# Minibinder review: a phage single-stranded DNA-binding protein

The target is a single-stranded DNA-binding protein from an uncultured Caudovirales phage.

Target sequence: MLNHVTLIGRLVADPESKQTTTGKSVCNIRIAVDRKGREKETDFFSCTAFGQTGDALATYATKGRLVAIVGKIQLDNYTDKEGVKKQSIKIIVDQWTLLDSRKEQDDQTLPPPNPRPAGQIKVDDIDDPFAD

Starting binder: SSKELEEEFKERAKALMIMGREILSMVPDMSEERAENARNFIANVFRTNADEAEKHGFEKEARIFRNMRTYFMKRFDEAMEEAKKKKAKQ

The two are predicted to dock like this:
Amino acid sequence: MLNHVTLIGRLVADPESKQTTTGKSVCNIRIAVDRKGREKETDFFSCTAFGQTGDALATYATKGRLVAIVGKIQLDNYTDKEGVKKQSIKIIVDQWTLLDSRKEQDDQTLPPPNPRPAGQIKVDDIDDPFAD
Amino acid sequence: SSKELEEEFKERAKALMIMGREILSMVPDMSEERAENARNFIANVFRTNADEAEKHGFEKEARIFRNMRTYFMKRFDEAMEEAKKKKAKQ
């Protein structure tokens, strides 16, 4: 069973951040991902980030920024007020980063969004990750 | 099943390799701070996948993710150092 999504795209609007009554953060973004190939088509993906991931996304990402997202697809089934079954489709963001190749001005005004990995990184032989 | 989960980790590794290469190709156009953030993102992604595989007893797959992390850390360091040399020449 596989549920894994990697996307690189641009935010179509500033992040929308909310908090639940228990103080948990929810951040919603929408990203535009251009299709490669013959036709210039753009797909739009609704993405949601929770907790600290969502807080950081709401803080550092703005409309037009290029982002990488690692996450999964979540389908939410519900019944609306009229008794009709509906399905909501979202990308749940597990990890993200800004990728912009724009000028340095943005970098100078904000702290880094991705913390340095904690702990030691063990160095093993690293030529081919699919080797036995 | 165990076989299905093993295949899932292998497919994740392939997708993350593609993403990692794409991001690495952008490093020459990044500021030092942006490149460090991208490096940390890649390190964290592979670490979390290695930890998940290890938790489920998939030691080969965990090793693959750790190897991918070290591979990309080396490649990022090389790309960032080369970018510094080009800026110093200008």

All structures and binding outcomes here are model predictions, and experiments could show something different.

## Helix 1 and the target's two ends

For the M17→F/M26→F/E33→K/R63→E candidate, predicted affinity stays about level with the starting binder. The binder's F26 covers target L66 and L99 as methionine does, so this hydrophobic patch appears to accept either side chain. Binder position 17 loses its contact with target P129, and positions 33 and 63 give up only marginal ones. The starting binder remains the running best.

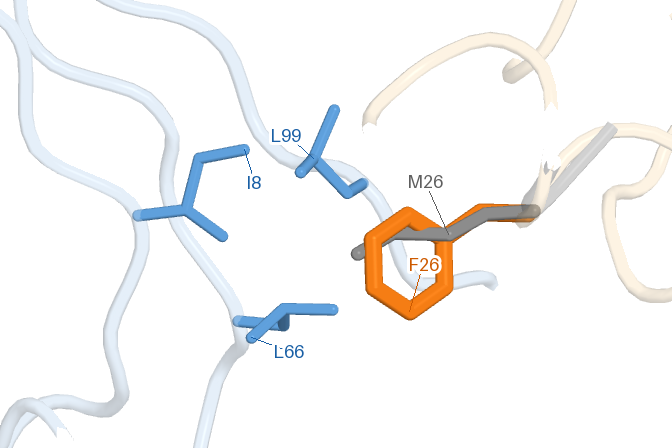
M26→F near target I8, L66 and L99, with the old side chain overlaid in gray, the new one in orange and target residues in blue. These views use one predicted model apiece and draw its polar contacts as dashes; the discussion ignores those that don't recur across predictions.

With R12→S introduced, predicted affinity holds steady, and the mutation is not kept. The binder's arginine lies against target H4, whereas the short serine only brushes target L2 and H4. A salt bridge appears elsewhere, between binder K60 and target D132. Either it compensates, or the arginine's contact is worth little.

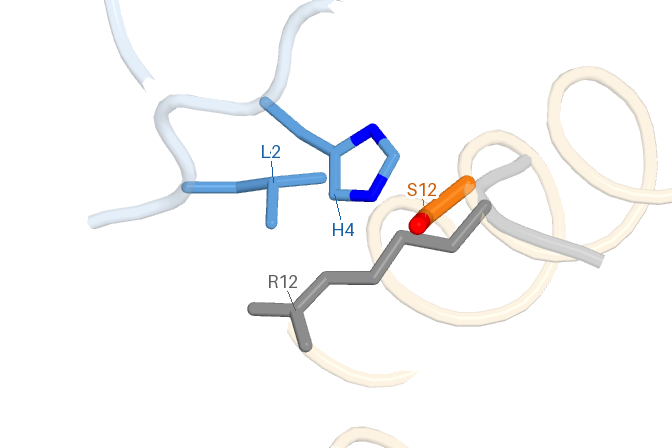
R12→S beside target L2 and H4.

A quick pass on E4→I/M17→R/E33→Q/R63→S suggests it helps predicted binding, and this candidate becomes the running best. Binder position 17 moves from target P129 to F130, in an acidic tail that plausibly suits arginine. Binder Q33 stays loosely near target D107 and L110 without glutamate's negative charge, while positions 4 and 63 lose faint contacts. Binder D29 also gains a backbone hydrogen bond to target S101. No single mutation can be given the credit.

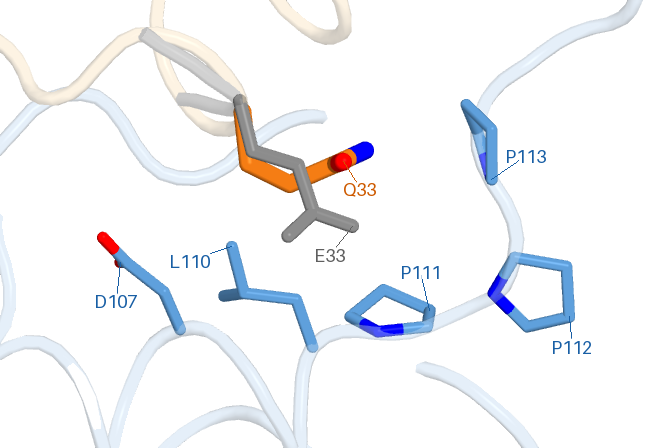
E33→Q near target D107 and L110 through P113.

## Helix 3 and the acidic tail

The short version for E61→S: likely no change in binding. Neither side chain at this binder position makes lasting contact with the target. The hydrogen bond from binder D29 to target S101 disappears at no evident cost, which suggests it is dispensable. The running best keeps E61.

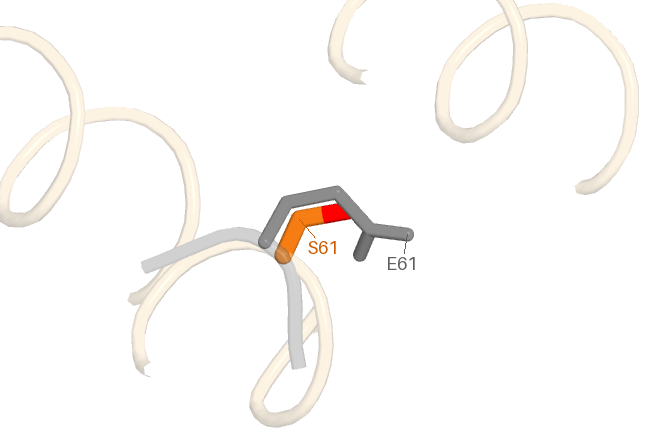
E61→S, with no target residue close enough to draw.

For the E8→I/E36→M/N67→L/Y71→L candidate, predicted affinity falls relative to the running best, and the set is dropped. The new hydrophobic side chains mostly find partners: binder I8 meets target M1 and L2, binder L67 moves from target P129 to I126, and binder L71 keeps the tyrosine's contact with P129. Binder M36, however, cannot form glutamate's salt bridge to target R116. The binder settles into a different position, with helix 2 making new hydrogen bonds to the target backbone at Q108 and L110. The lost bridge is one possible cause of the decline.

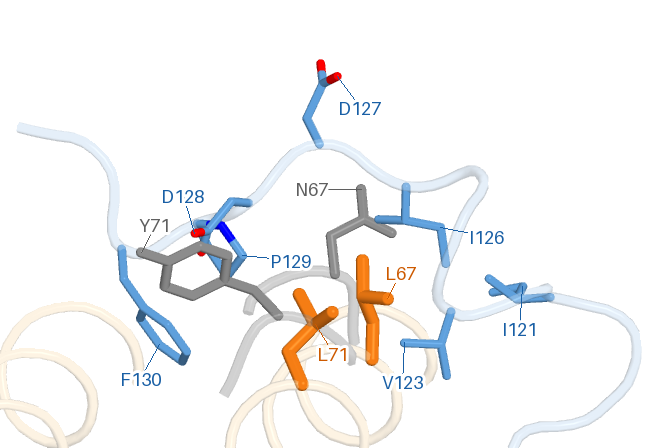
Y71→L and N67→L near target I121, V123 and I126 through F130.

With A13→L/K14→A/R17→E/T48→H introduced, predicted affinity drops sharply, so none is kept. Binder positions 13 and 17 both lose touch with target F130, and H48 only grazes target Q95, as threonine does. The binder is displaced, and its E36 loses the salt bridge to target R116. Removing two positive charges and adding a negative one may repel the aspartate-rich tail, though this combination cannot establish that.

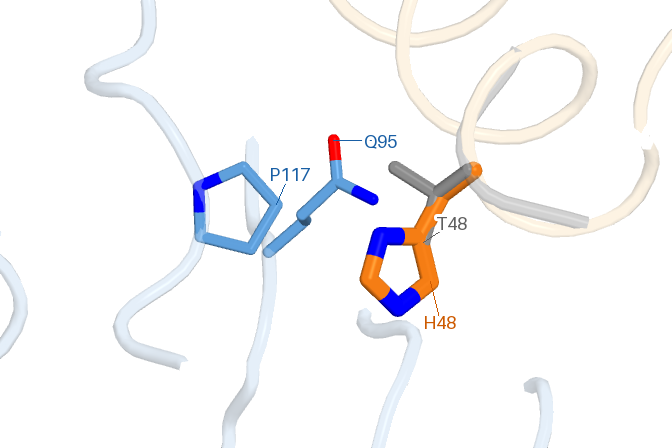
T48→H near target Q95 and P117, with the old binder overlaid on the new pose.

## Around target L99 and the strands

R34→T, at first look, is predicted to help binding. The binder's arginine, on helix 2, contacts target L98 and L99 and hydrogen-bonds to the backbone of D100, but it also sits near the positive charge of target R65. Threonine keeps the L99 contact and forms a hydrogen bond to target S101. The gain belongs to this one mutation, probably because a small, neutral, polar side chain relieves the repulsion while still offering a hydrogen bond. T34 joins the running best.

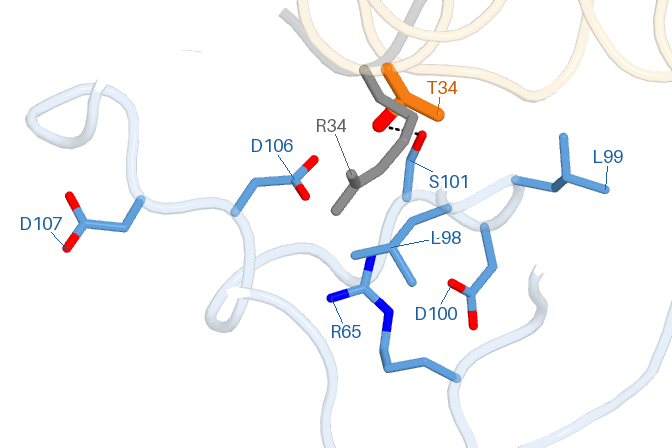
R34→T among target R65, L98 through S101, D106 and D107.

In brief, F9→M/K14→M/L16→P/M30→S likely binds much worse, and it is discarded. The model finds no reliable placement for this binder, so only the old contacts offer clues. Binder L16 rests on target H4 and binder M30 on target L99, while F9 and K14 contribute little directly. Proline within helix 1 is a natural suspect, since it interrupts backbone hydrogen bonding, but serine also removes hydrophobic cover from target L99.

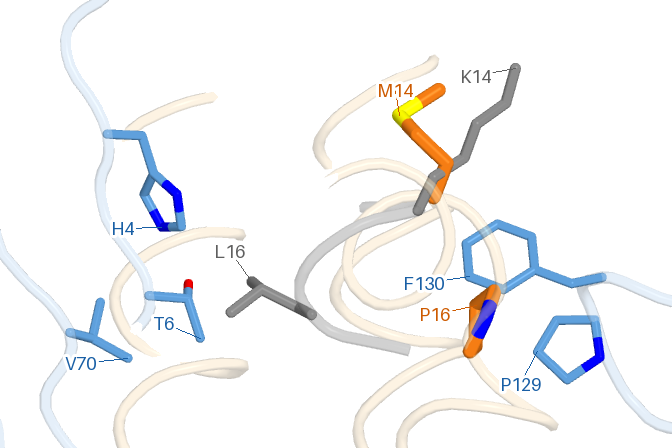
L16→P and K14→M overlaid on the earlier pose, near target H4, T6, V70, P129 and F130.

## Along the target's C-terminal loop

For the A15→S/R47→M/T70→S/M73→I candidate, predicted affinity rises, and all four mutations enter the running best. Binder I73 sits firmly against target I121, which methionine only skims. Binder S15 comes lightly up to target T6, binder S70 trades a contact with target I126 for a faint one with V123, and position 47 stays clear of the target. Elsewhere, binder Q33 meets target T109 and binder T48 hydrogen-bonds to target Q95. The isoleucine pairing is an appealing explanation, but it is not tested alone.

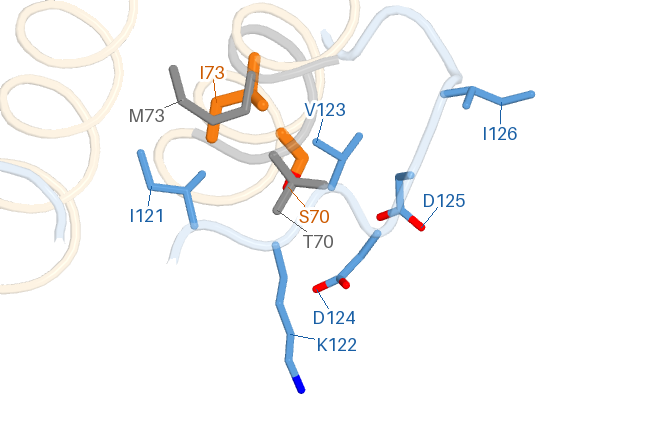
T70→S and M73→I along target I121 through I126.

With R12→Y introduced, modelled affinity is essentially unchanged, and the running best keeps R12. The binder's tyrosine lies across target L2 and H4 just as arginine does. Taken with the serine result, this suggests that position 12 needs neither a positive charge nor a particular size.

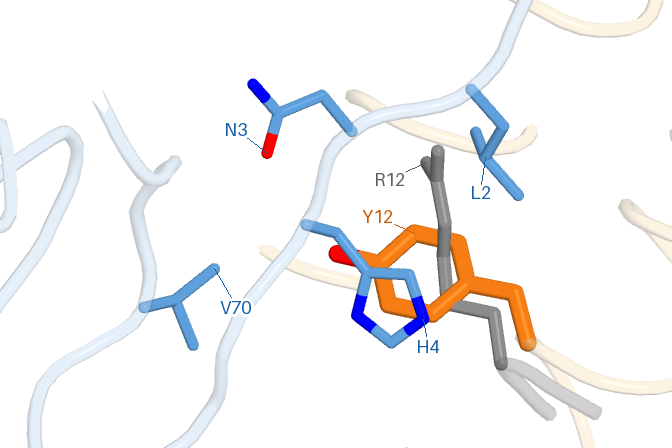
R12→Y near target L2, N3, H4 and V70.

A quick pass on T34→F/N67→I/R69→D/I73→L points to much weaker predicted binding, and the candidate is set aside. Binder F34 spreads over target L98, D100, S101, L110 and P111, but gives up threonine's hydrogen bond to S101. On helix 3, binder I67 reaches target I126 and P129, binder D69 hydrogen-bonds to target Q120, and binder L73 leaves target I121 for K122. The hydrogen bond from binder T48 to target Q95 also goes. The broader contact may simply fail to replace the specific interactions lost.

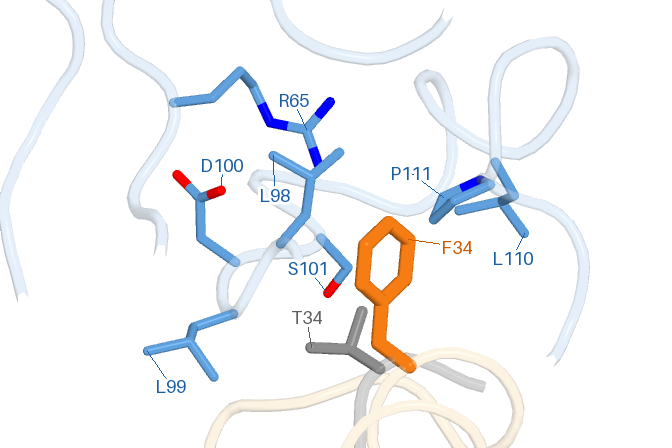
T34→F among target R65, L98 through S101, L110 and P111.

## Helices 1 and 2 over the target's sheet

The short version for A38→R: likely far worse binding, so the alanine stays. That small binder residue sits just within reach of target T97 and L99. Arginine presses against target T97, L98 and L99 and hydrogen-bonds to the L98 backbone, yet brings a positive charge close to target R65. Binder M30, S31 and Q33 lose their holds on target L99, S101 and T109, respectively. Crowding and repulsion probably both contribute, the latter echoing binder position 34.

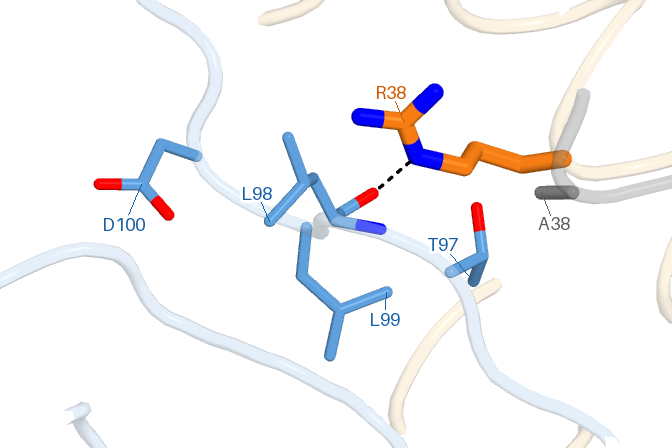
A38→R beside target T97, L98, L99 and D100.

For the R12→E/R17→V/A38→P/E52→W candidate, predicted affinity falls steeply, and the running best stands. Binder E12 keeps target H4 but loses L2, binder V17 exchanges target F130 for I126, and binder W52 finds no partner. Binder P38 touches target L99, but proline may distort helix 2. The binder moves, and its S31, Q33 and T34 lose contacts with target S101, T109 and L99, respectively. That pattern fits damage around position 38, although the other mutations may share the blame.

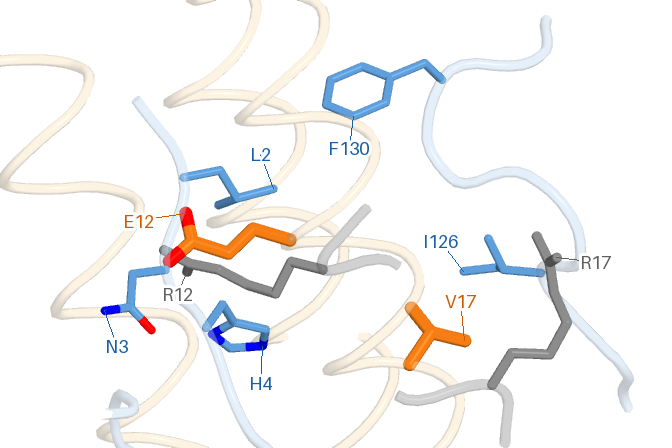
R12→E and R17→V near target L2, N3, H4, I126 and F130.

With R12→Y/M19→N/R69→Y/K74→S introduced, predicted affinity is far lower, and the set is rejected. No dependable bound arrangement emerges. R12→Y is neutral alone, which directs attention to the others. Binder M19 spans target T6, I8, A68 and V70, a largely hydrophobic strand surface that short, polar asparagine would cover poorly. It is the leading suspect, though binder K74 also contacts target V123, and R69 lightly touches target A118 and I121.

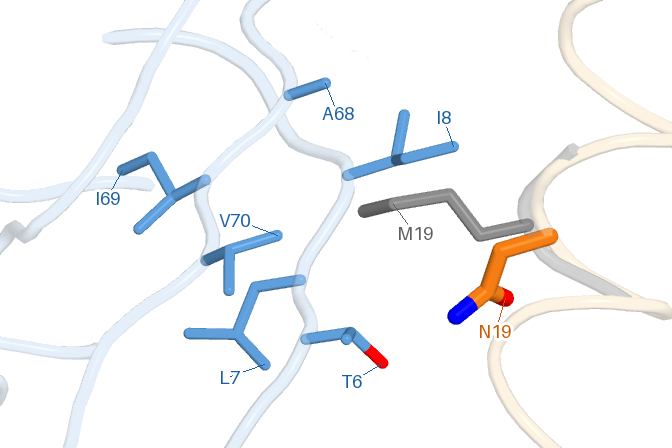
M19→N overlaid on the earlier pose, near target T6 through I8 and A68 through V70.

On a quick reading, Q33→E/V45→A/M68→L/S70→T seems neutral for predicted binding, and it is not adopted. Binder position 45 swaps its contacts with target V70 and Q95 for a backbone hydrogen bond to Q95. Binder position 68 lets go of target P129 and F130, and positions 33 and 70 also disengage. The binder repositions, with its M19 reaching target L7 and its F41 reaching target I69. These new strand contacts may offset the losses, or the tail contacts may matter little.

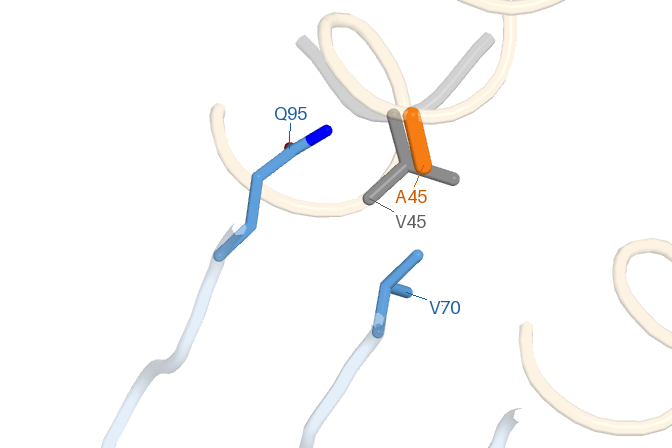
V45→A beside target V70 and Q95.

In short, L16→I/E22→Q/F41→E/A43→P likely binds far more weakly, and it is dropped. The model cannot settle on a complex. In the running best, binder F41 covers target A68, V70, Q95, W96 and T97, and glutamate would bury a charge there. Binder L16 contacts target H4 and T6, binder E22 contacts target I8, and A43→P puts proline into helix 2 at a position with no lasting contact. Several of these could be damaging on their own.

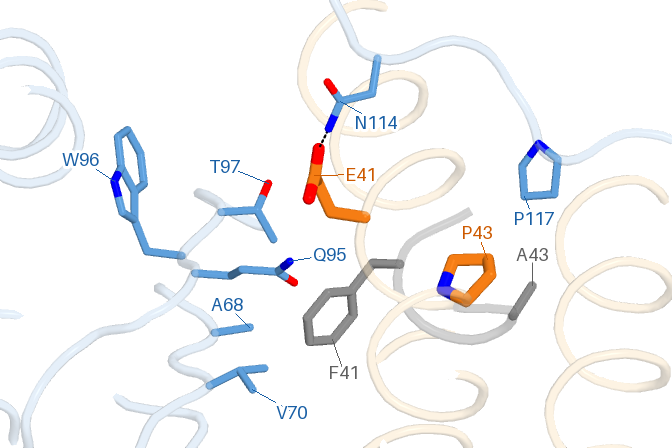
F41→E and A43→P near target A68, V70, Q95 through T97, N114 and P117.

## From the rim to the centre

For the E8→D candidate, predicted affinity stays level, and the running best retains E8. The binder's shorter aspartate still reaches target L2, so side-chain length appears unimportant at this edge. A new contact between binder S70 and target I126 brings no evident benefit.

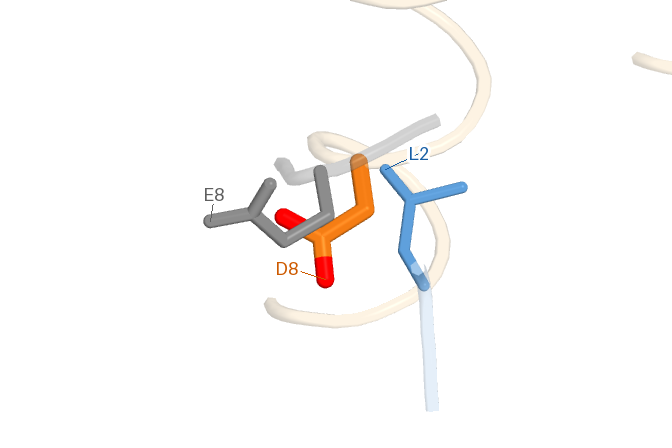
E8→D beside target L2.

With R39→I introduced, predicted affinity falls, and the arginine stays. Binder R39 has no persistent partner, whereas isoleucine lies against target R116. The contacts do not explain the decline. Isoleucine's lower helix propensity or the lost positive charge could contribute.

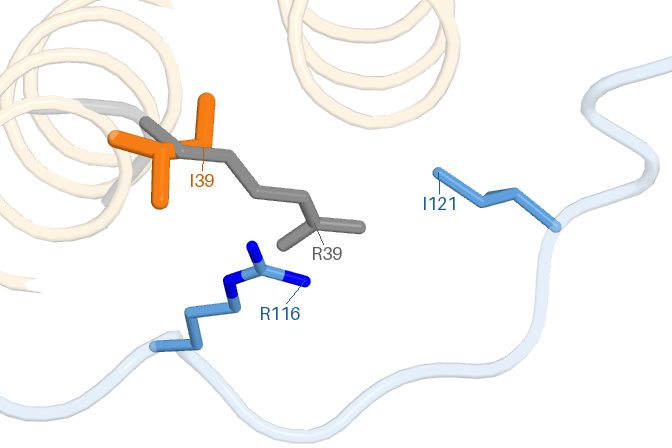
R39→I near target R116 and I121.

A quick pass on E8→K/L16→A/E22→R/F41→Y indicates a large loss in predicted binding, and the running best is unchanged. The model gives no trustworthy docking. Alanine would shrink binder position 16's contact with target H4 and T6, and tyrosine would push a hydroxyl into the strand surface beneath binder F41. The charge reversals affect binder residues lying against target L2 and I8. The individual effects cannot be separated.

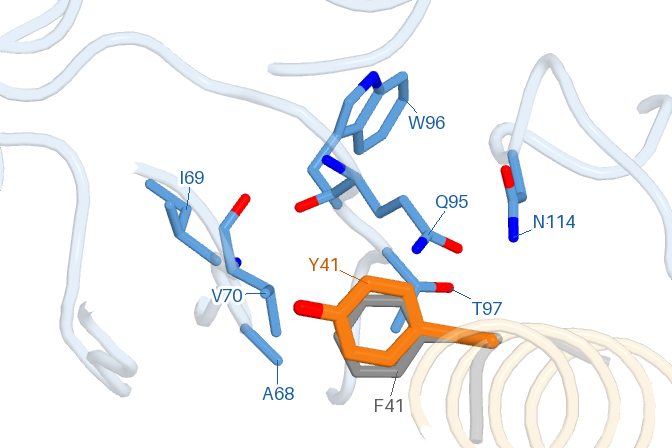
F41→Y overlaid on the earlier pose, near target A68 through V70, Q95 through T97 and N114.

## The resulting design

The overall best carries E4→I/M17→R/E33→Q/R63→S, R34→T and A15→S/R47→M/T70→S/M73→I. It is predicted to bind far better than the starting binder, with a confidently modelled interface.

Final binder: SSKILEEEFKERAKSLRIMGREILSMVPDMSEQTAENARNFIANVFMTNADEAEKHGFEKEASIFRNMRSYFIKRFDEAMEEAKKKKAKQ

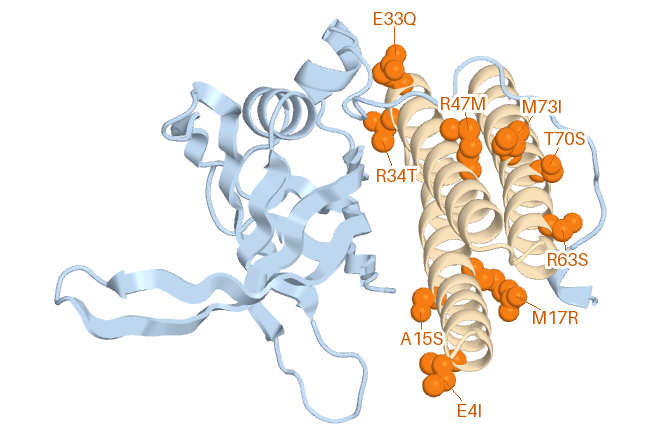
The final complex, with the target pale blue, the binder pale orange and side chains that differ from the start shown as orange spheres.

## What this target wants

The predictions favor hydrophobic coverage of the target's strands. Binder L16 sits on target H4 and T6, binder M19 spans target T6, I8, A68 and V70, and binder F41 covers target A68, V70 and Q95 through T97. Every candidate altering one of these three loses a reliable complex, though always alongside other mutations. Binder I23, M26 and M30 extend this surface to target L99.

Near target R65 and L98 through S101, the predictions favor small, uncharged side chains. Threonine at binder position 34, hydrogen-bonded to target S101, is the only improvement traced to a single mutation, and alanine suits position 38 better than arginine.

The best design also places binder R17 against target F130, binder I73 against target I121 and binder T48 in a hydrogen bond with target Q95, though none is tested alone. Binder R39 is worth keeping despite its lack of contacts, while positions 8, 12 and 61 tolerate the single substitutions tried.

The predictions argue against positive charge near target R65, bulk at binder position 38 and, less directly, helical prolines or polar replacements over the strands. Extra contact alone is a poor guide, since several candidates gain it while losing predicted affinity.